# Shaping a minibinder against a DjlA domain-containing protein

The target is a co-chaperone DjlA N-terminal domain-containing protein from Gammaproteobacteria. Its binding site is a mostly helical surface, with a hydrophobic middle and several acidic residues around the edge.

Target sequence: MESALIGLAGVVLGALLSEYFRRKNRIEIYSQKVFDKRLAIHEELYAMFVSGHDVVSEVMTNTELSKSEREDLTSSIIFPLCQFMDRNGFYLNDYLTVQVATAYMGAEDVLDNDSDLDIASARARVYELSKITKKMILEESGVTEAFKHFSVISKSKPDSDVIKRVKELEKARV

The starting minibinder, 78 residues long: SDDEKLAASMIMKIIKLSIEIYELITEYPDDPEARAEALAKNAEAHDIIMEMMDKNLEPEKAQHLLNLNTALYKLATQ

Predicted starting complex, target first:
Amino acid sequence: MESALIGLAGVVLGALLSEYFRRKNRIEIYSQKVFDKRLAIHEELYAMFVSGHDVVSEVMTNTELSKSEREDLTSSIIFPLCQFMDRNGFYLNDYLTVQVATAYMGAEDVLDNDSDLDIASARARVYELSKITKKMILEESGVTEAFKHFSVISKSKPDSDVIKRVKELEKARV
Amino acid sequence: SDDEKLAASMIMKIIKLSIEIYELITEYPDDPEARAEALAKNAEAHDIIMEMMDKNLEPEKAQHLLNLNTALYKLATQ
């Protein structure tokens, strides 16, 4: 009689513990998947943005290009970025998407300035916006903060810093 | 073609408006006159985008510009 009651208590306790760990594992798995996807999207966005740099530099320096050619080349960089951001909008905040979309806009007008000094100044502004945009993509990716928290997570804590970090990043998107 | 030239002209006008909107939002974030100007430019760009869609001119690009226009509207109304 006593061993039957102890056995039943063990089965009930085991079921409760199993359900507790099942819920915790689901939260951690979802958080890891969201972070992995978020990171991949920001990495691809960064790569696409950087790949436009040489085309934009050509637009701002090649005096043999017509105005129409400069406009077409600039558009050829901007619209693929917009398409990527539209497909992945769940993971990207509006401030970042606007910054990325507009960073290269106006490069087609740089060579229209009246003096070499004004041309150089307008060109430098586009390069500065490009630098700011790259930094913003890296910051919004959360890669630096998540890397620190991955070290802590390996210590087997039930409520991981990754879950807290996902909540913080979600607040930043609002 | 004439349709390609028309579409390119409309796209450039929308782009220039979008730059101006973003500059107003970021350089003058607490200025109600700048906000009103940004919203007026946003509506102007929206009308051009709707005309592109109505004429079936570059509909994928028009949709991307509409999404940008919507994001700028959200930022201007924060």

Every structure and outcome here is a computed prediction, unconfirmed by experiment.

The binder meets the site with its first and third helices, covering the target's Phe79, Val98 and Met105. The target's Glu71 and Asp72 lie toward one end, and its Asp94 and Tyr95 toward the other. Each variant is made from, and compared with, the best design so far, called the current lead.

## 1. Lys74→Arg

Lys74, on the binder's third helix, only grazes the target's Asp94. Does replacing it with arginine improve binding?

Yes, predicted binding improves. Arg74 forms a salt bridge with Asp94, probably because its longer side chain and broad charged tip reach the carboxylate more easily. This variant becomes the current lead.

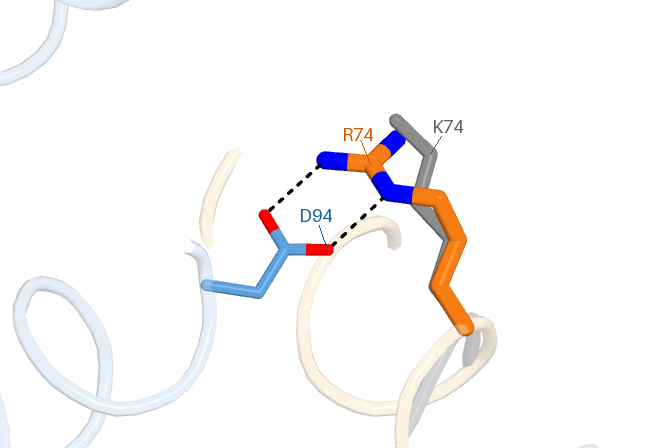
Lys74→Arg beside the target's Asp94, with the old side chain in gray, the new one in orange and the target in blue. These views use one predicted model apiece and draw its polar contacts as dashes; a bond that most other predictions lack is treated as absent in the text.

## 2. Lys61→Thr, Leu72→Val, Arg74→Pro and Leu75→Pro

Along the binder's third helix, Lys61 rests on the target's Phe79, Leu72 on its Val98, and Leu75 on its Asp94, Tyr95 and Val98, while Arg74 pairs with Asp94. Would you expect these four replacements to destabilise the complex?

Yes, the complex is likely destabilised, and severely. The binder can no longer be placed reliably. Two helix-breaking prolines are plausible culprits, though this variant cannot separate the four effects.

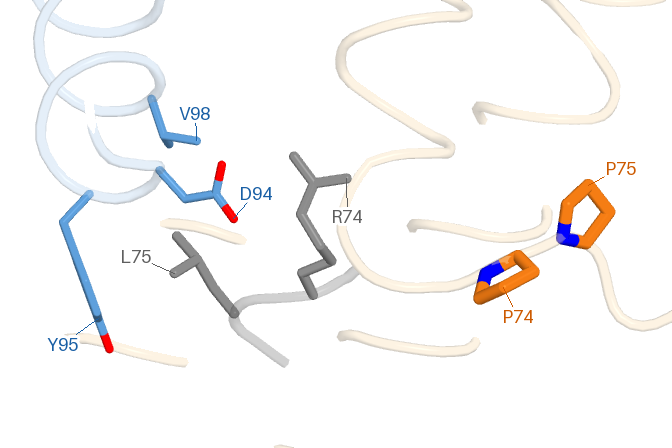
Leu75→Pro and Arg74→Pro laid onto the earlier pose, near the target's Asp94, Tyr95 and Val98.

## 3. Ile11→Met

Ile11, on the binder's first helix, lies against the target's Phe79. Does methionine, another hydrophobic residue, weaken binding?

Yes, predicted binding falls sharply. Met11 still touches Phe79, so the contacts do not explain the loss. Perhaps the stiffer, branched isoleucine fits the ring better.

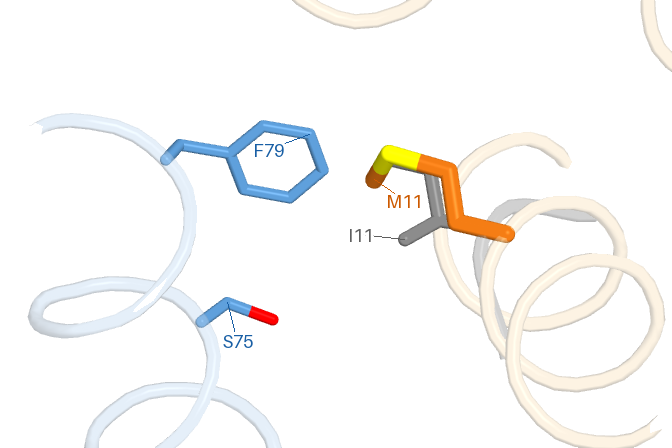
Ile11→Met beside the target's Ser75 and Phe79.

## 4. Leu75→Asn

The binder's Leu75 sits late in the third helix, against the target's Asp94, Tyr95 and Val98. Does asparagine improve binding?

No, it makes predicted binding much worse, and no dependable arrangement of the two proteins emerges. A polar amide is probably a poor cover for the nonpolar surfaces of Tyr95 and Val98.

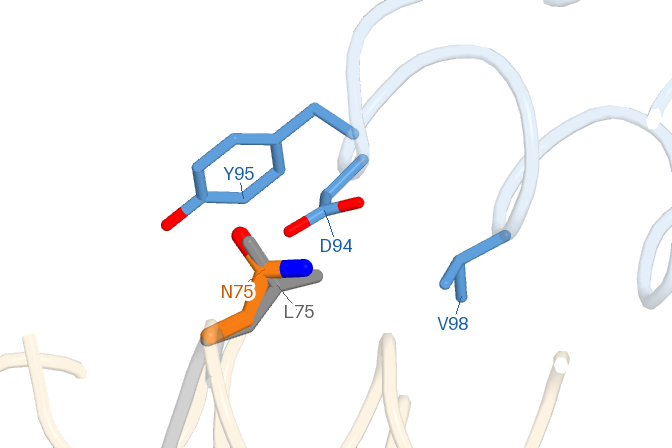
Leu75→Asn laid onto the earlier pose, near the target's Asp94, Tyr95 and Val98.

## 5. Leu75→Pro

Take the same binder leucine, with the same three partners. Would you expect proline here, with no other change, to destabilise the complex?

Yes, the complex is likely much less stable, and the binder's position is again uncertain. Proline lacks the backbone hydrogen that a helix uses for bonding, so it may distort this turn as well as remove leucine's packing.

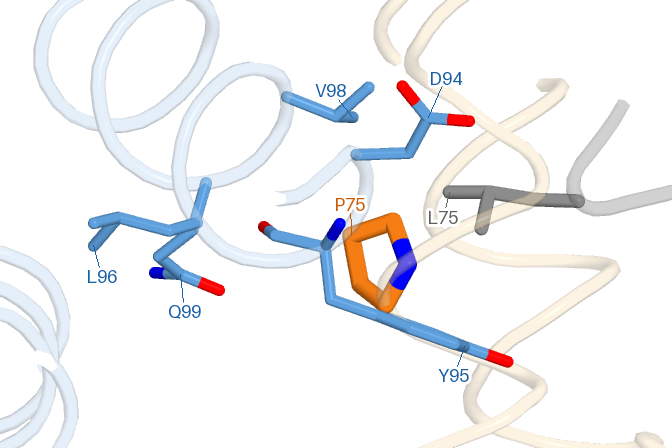
Leu75→Pro laid onto the earlier pose, near target residues including Asp94, Tyr95 and Val98.

## 6. Lys55→Arg

Lys55, on the binder's second helix, has no lasting contact with the target. Does arginine there weaken binding?

No, predicted binding looks unaffected. Arg55 also finds no partner, and keeping the same charge away from the interface presumably changes little. The current lead keeps its lysine.

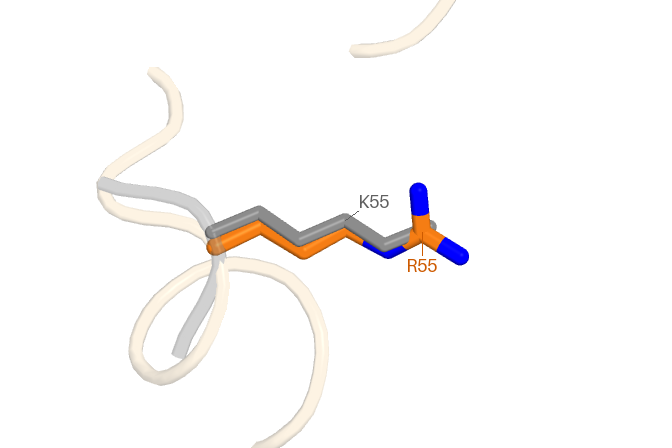
Lys55→Arg, with no target residue near enough to draw.

## 7. Leu75→Met

Return to the binder's Leu75 and its patch on the target, Asp94, Tyr95 and Val98. Does methionine improve binding?

No, modelled binding is much worse. Met75 touches Tyr95 and Val98 but loses Asp94. Hydrophobicity alone seems insufficient, and a compact, branched shape may matter.

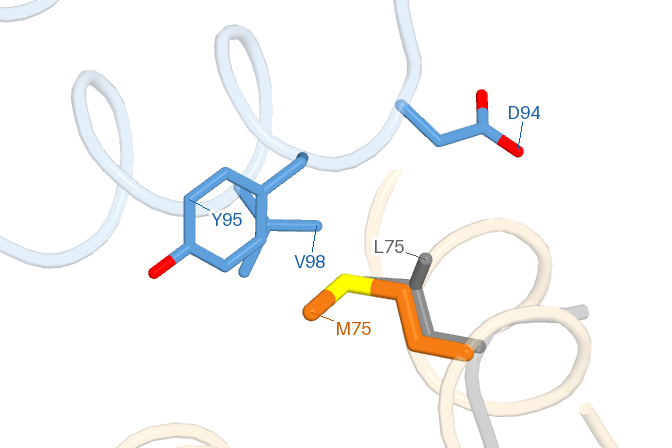
Leu75→Met beside the target's Asp94, Tyr95 and Val98.

## 8. Tyr22→Phe, Glu23→Lys, Lys61→Arg and Leu75→Lys

On the binder's first helix, Tyr22 meets the target's Tyr95, Val98 and Gln99, and Glu23 forms a salt bridge with the target's Arg125. On the third, Lys61 touches the target's Phe79, and Leu75 covers its usual patch. Would you expect these four replacements to destabilise the complex?

Yes, a large loss of stability is predicted, and the binder sits differently. Phe22 moves to the target's Phe79, Arg61 to its Val98, Gln99 and Thr102, and Lys75 to its Asp72, while Lys23 has no steady partner. Reversing one charge and putting another on a hydrophobic patch may both disfavour the original arrangement.

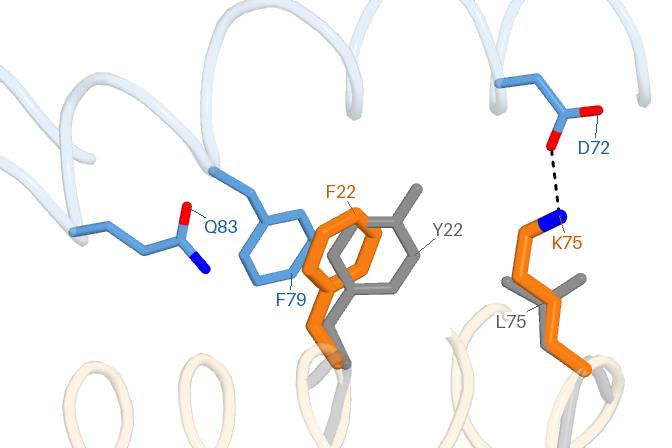
Tyr22→Phe and Leu75→Lys near the target's Asp72, Phe79 and Gln83, with the old binder laid onto the new pose.

## 9. Ala71→Phe

Ala71, on the binder's third helix, sits against the target's Asp94. Does phenylalanine weaken binding?

Yes, in the prediction it does so greatly. The binder shifts, and Phe71 lands on the target's Glu71 and Ser75, at the other end of the site. The original arrangement probably has room for a methyl group but not a ring.

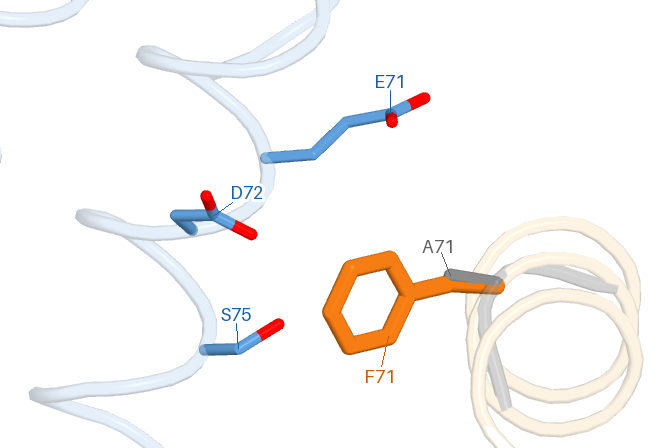
Ala71→Phe near the target's Glu71, Asp72 and Ser75, with the old binder laid onto the new pose.

## 10. Tyr22→Leu

The binder's Tyr22 lies across the target's Tyr95, Val98 and Gln99, and hydrogen-bonds to Gln99. Does leucine improve binding?

No, computed binding is far weaker. Leu22 keeps Val98 and picks up the target's Thr102, but loses Tyr95 and Gln99. Giving up the ring and hydroxyl seems costly, at least when nothing else in the binder changes.

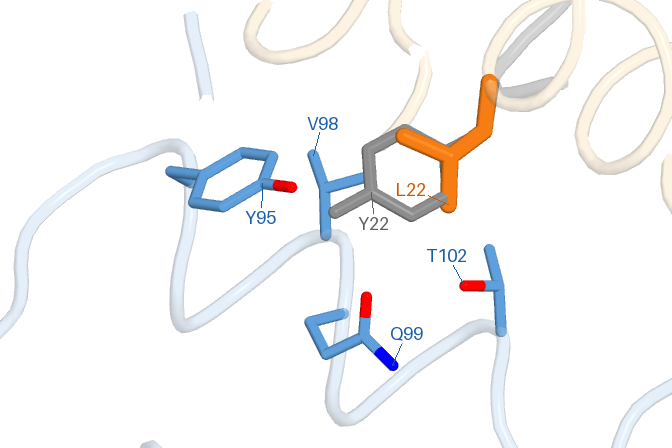
Tyr22→Leu beside the target's Tyr95, Val98, Gln99 and Thr102.

## 11. Lys13→Glu

Lys13, on the binder's first helix, has no regular partner on the target. Would you expect glutamate to destabilise the complex?

Yes, the complex is likely destabilised. Glu13 has no partner either, so direct contacts offer no explanation. The reversed charge may be repelled by the acidic site, or may unsettle the binder itself.

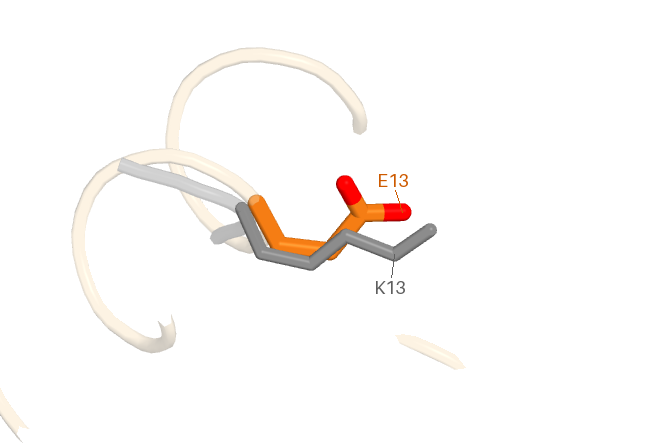
Lys13→Glu, with no target residue near enough to draw.

## 12. Ala8→Lys

Ala8, early in the binder's first helix, makes no persistent contact with the target. Does lysine weaken binding?

No, it strengthens predicted binding. Lys8 forms salt bridges with the target's Glu71 and Asp72 and hydrogen-bonds to its Ser68, backbone included. A long, positive side chain apparently reaches an acidic edge that alanine cannot. Lys8 joins Arg74 in the current lead.

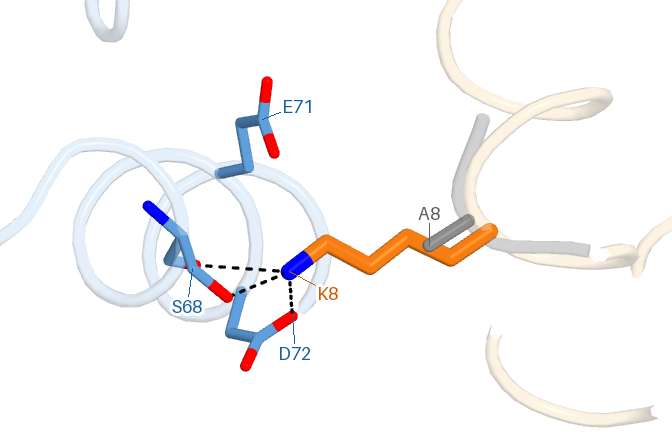
Ala8→Lys beside the target's Ser68, Glu71 and Asp72.

## 13. Ser9→Ala, Ile15→Phe, Tyr22→Val and Leu75→Val

On the current lead's first helix, Ser9 has no steady partner, Ile15 touches the target's Met105, and Tyr22 meets the target's Val98 and Gln99. Leu75 still covers the target's Asp94, Tyr95 and Val98. Do these four replacements together improve binding?

Yes, predicted binding improves, and all four enter the current lead. Phe15 spreads across the target's Ser75, Ile78, Phe79 and Met105. Val22 touches just the target's Thr102, Val75 keeps Asp94 and Tyr95, and Ala9 stays unengaged. The binder's His64 also loses touch with Phe79.

The new ring may more than repay the contacts lost elsewhere, but no variant tests it alone. Notice that positions 22 and 75, so sensitive to single replacements, accept valine in this company.

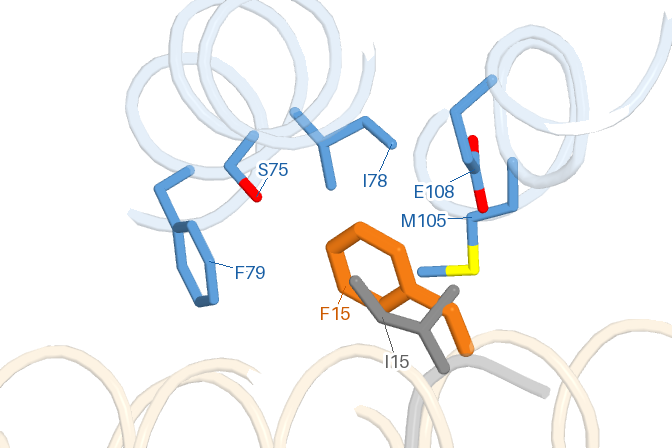
Ile15→Phe among the target's Ser75, Ile78, Phe79, Met105 and Glu108.

## 14. Ile19→Tyr

Ile19, on the binder's first helix, leans on the target's Met105. Would you expect tyrosine to destabilise the complex?

No, stability likely stays about the same. Tyr19 keeps Met105 and adds the target's Gly106. Elsewhere, the binder's Val75 gains the target's Val98, while the binder's Gln78 loses a hydrogen bond to the target's Tyr95. These shifts may cancel, and Ile19 stays.

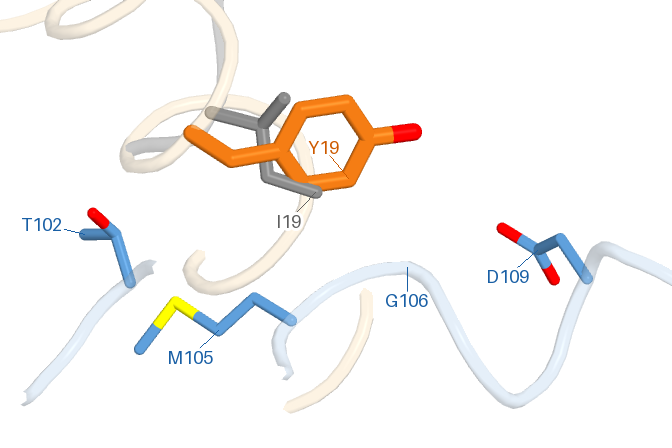
Ile19→Tyr beside the target's Thr102, Met105, Gly106 and Asp109.

## 15. His64→Trp

His64, on the binder's third helix, touches the target's Cys82, Gln83 and Asp86, with a hydrogen bond to Asp86. Does tryptophan weaken binding?

No, modelled binding looks much the same. Trp64 reaches the target's Phe79 but gives up Cys82 and the hydrogen bond, plausibly an even trade. The current lead keeps histidine.

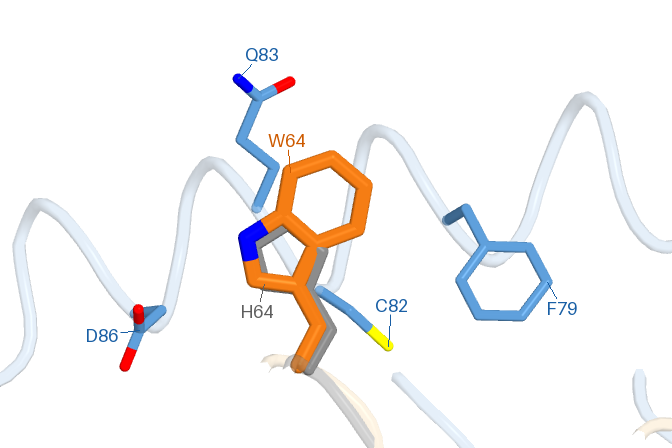
His64→Trp beside the target's Phe79, Cys82, Gln83 and Asp86.

## 16. Lys8→Asn

The binder's Lys8 engages the target's Ser68, Glu71 and Asp72. Does uncharged asparagine improve binding?

No, the predicted effect is roughly neutral. Asn8 makes only a hydrogen bond to Glu71, which suggests that a polar contact here can serve about as well as the salt bridges. Lys8 stays.

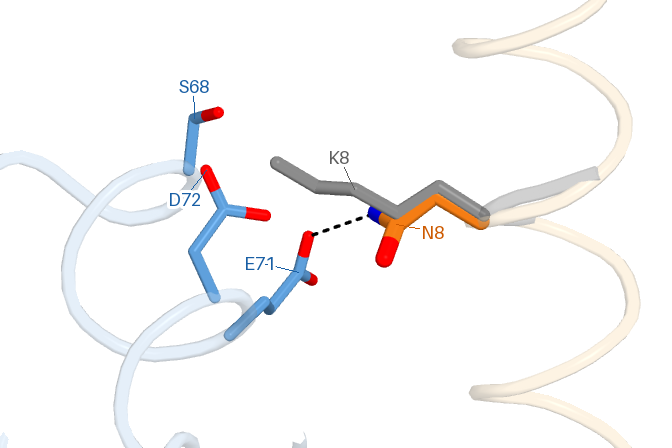
Lys8→Asn beside the target's Ser68, Glu71 and Asp72.

## What this target wants

The best design overall is variant 13, carrying Ala8→Lys, Ser9→Ala, Ile15→Phe, Tyr22→Val, Lys74→Arg and Leu75→Val. It is predicted to bind far better than the start, with a confidently modelled interface.

Final sequence: SDDEKLAKAMIMKIFKLSIEIVELITEYPDDPEARAEALAKNAEAHDIIMEMMDKNLEPEKAQHLLNLNTALYRVATQ

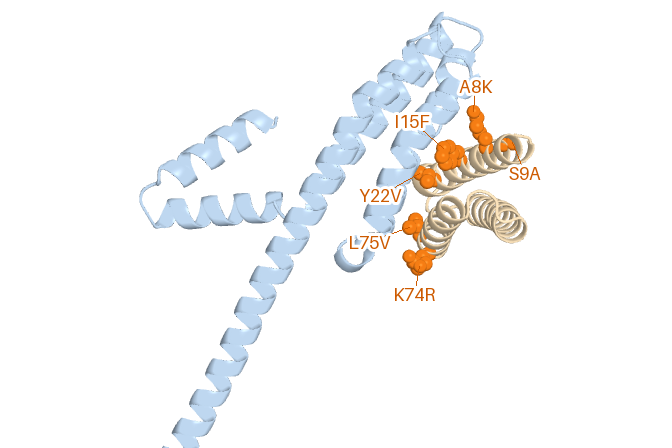
The final complex, with the target in pale blue, the binder in pale orange and side chains that differ from the start as orange spheres.

The predictions favour a closely fitted hydrophobic middle. The binder's Ile11, Phe15, Ile19 and Leu65 cover the target's Phe79 and Met105 region, while the binder's Leu68 and Leu72 meet the target's Val98. Binder position 71 appears to need a small side chain, and position 75 a branched, nonpolar one. Position 22 depends on context, since leucine alone fares badly but valine is accepted alongside other changes.

Around the edge, the predictions favour complementary polar groups on the binder: arginine at 74 for the target's Asp94, and lysine or asparagine at 8 for its Glu71. The best design also keeps Glu23 opposite the target's Arg125, and His64 and Asn67 against its Asp86. Larger aromatic rings at binder positions 19 and 64 are tolerated without gain.

On the binder, the predictions argue against proline or asparagine at 75, bulk at 71, a negative charge at 13, and methionine at 11 or 75, however conservative that exchange may look.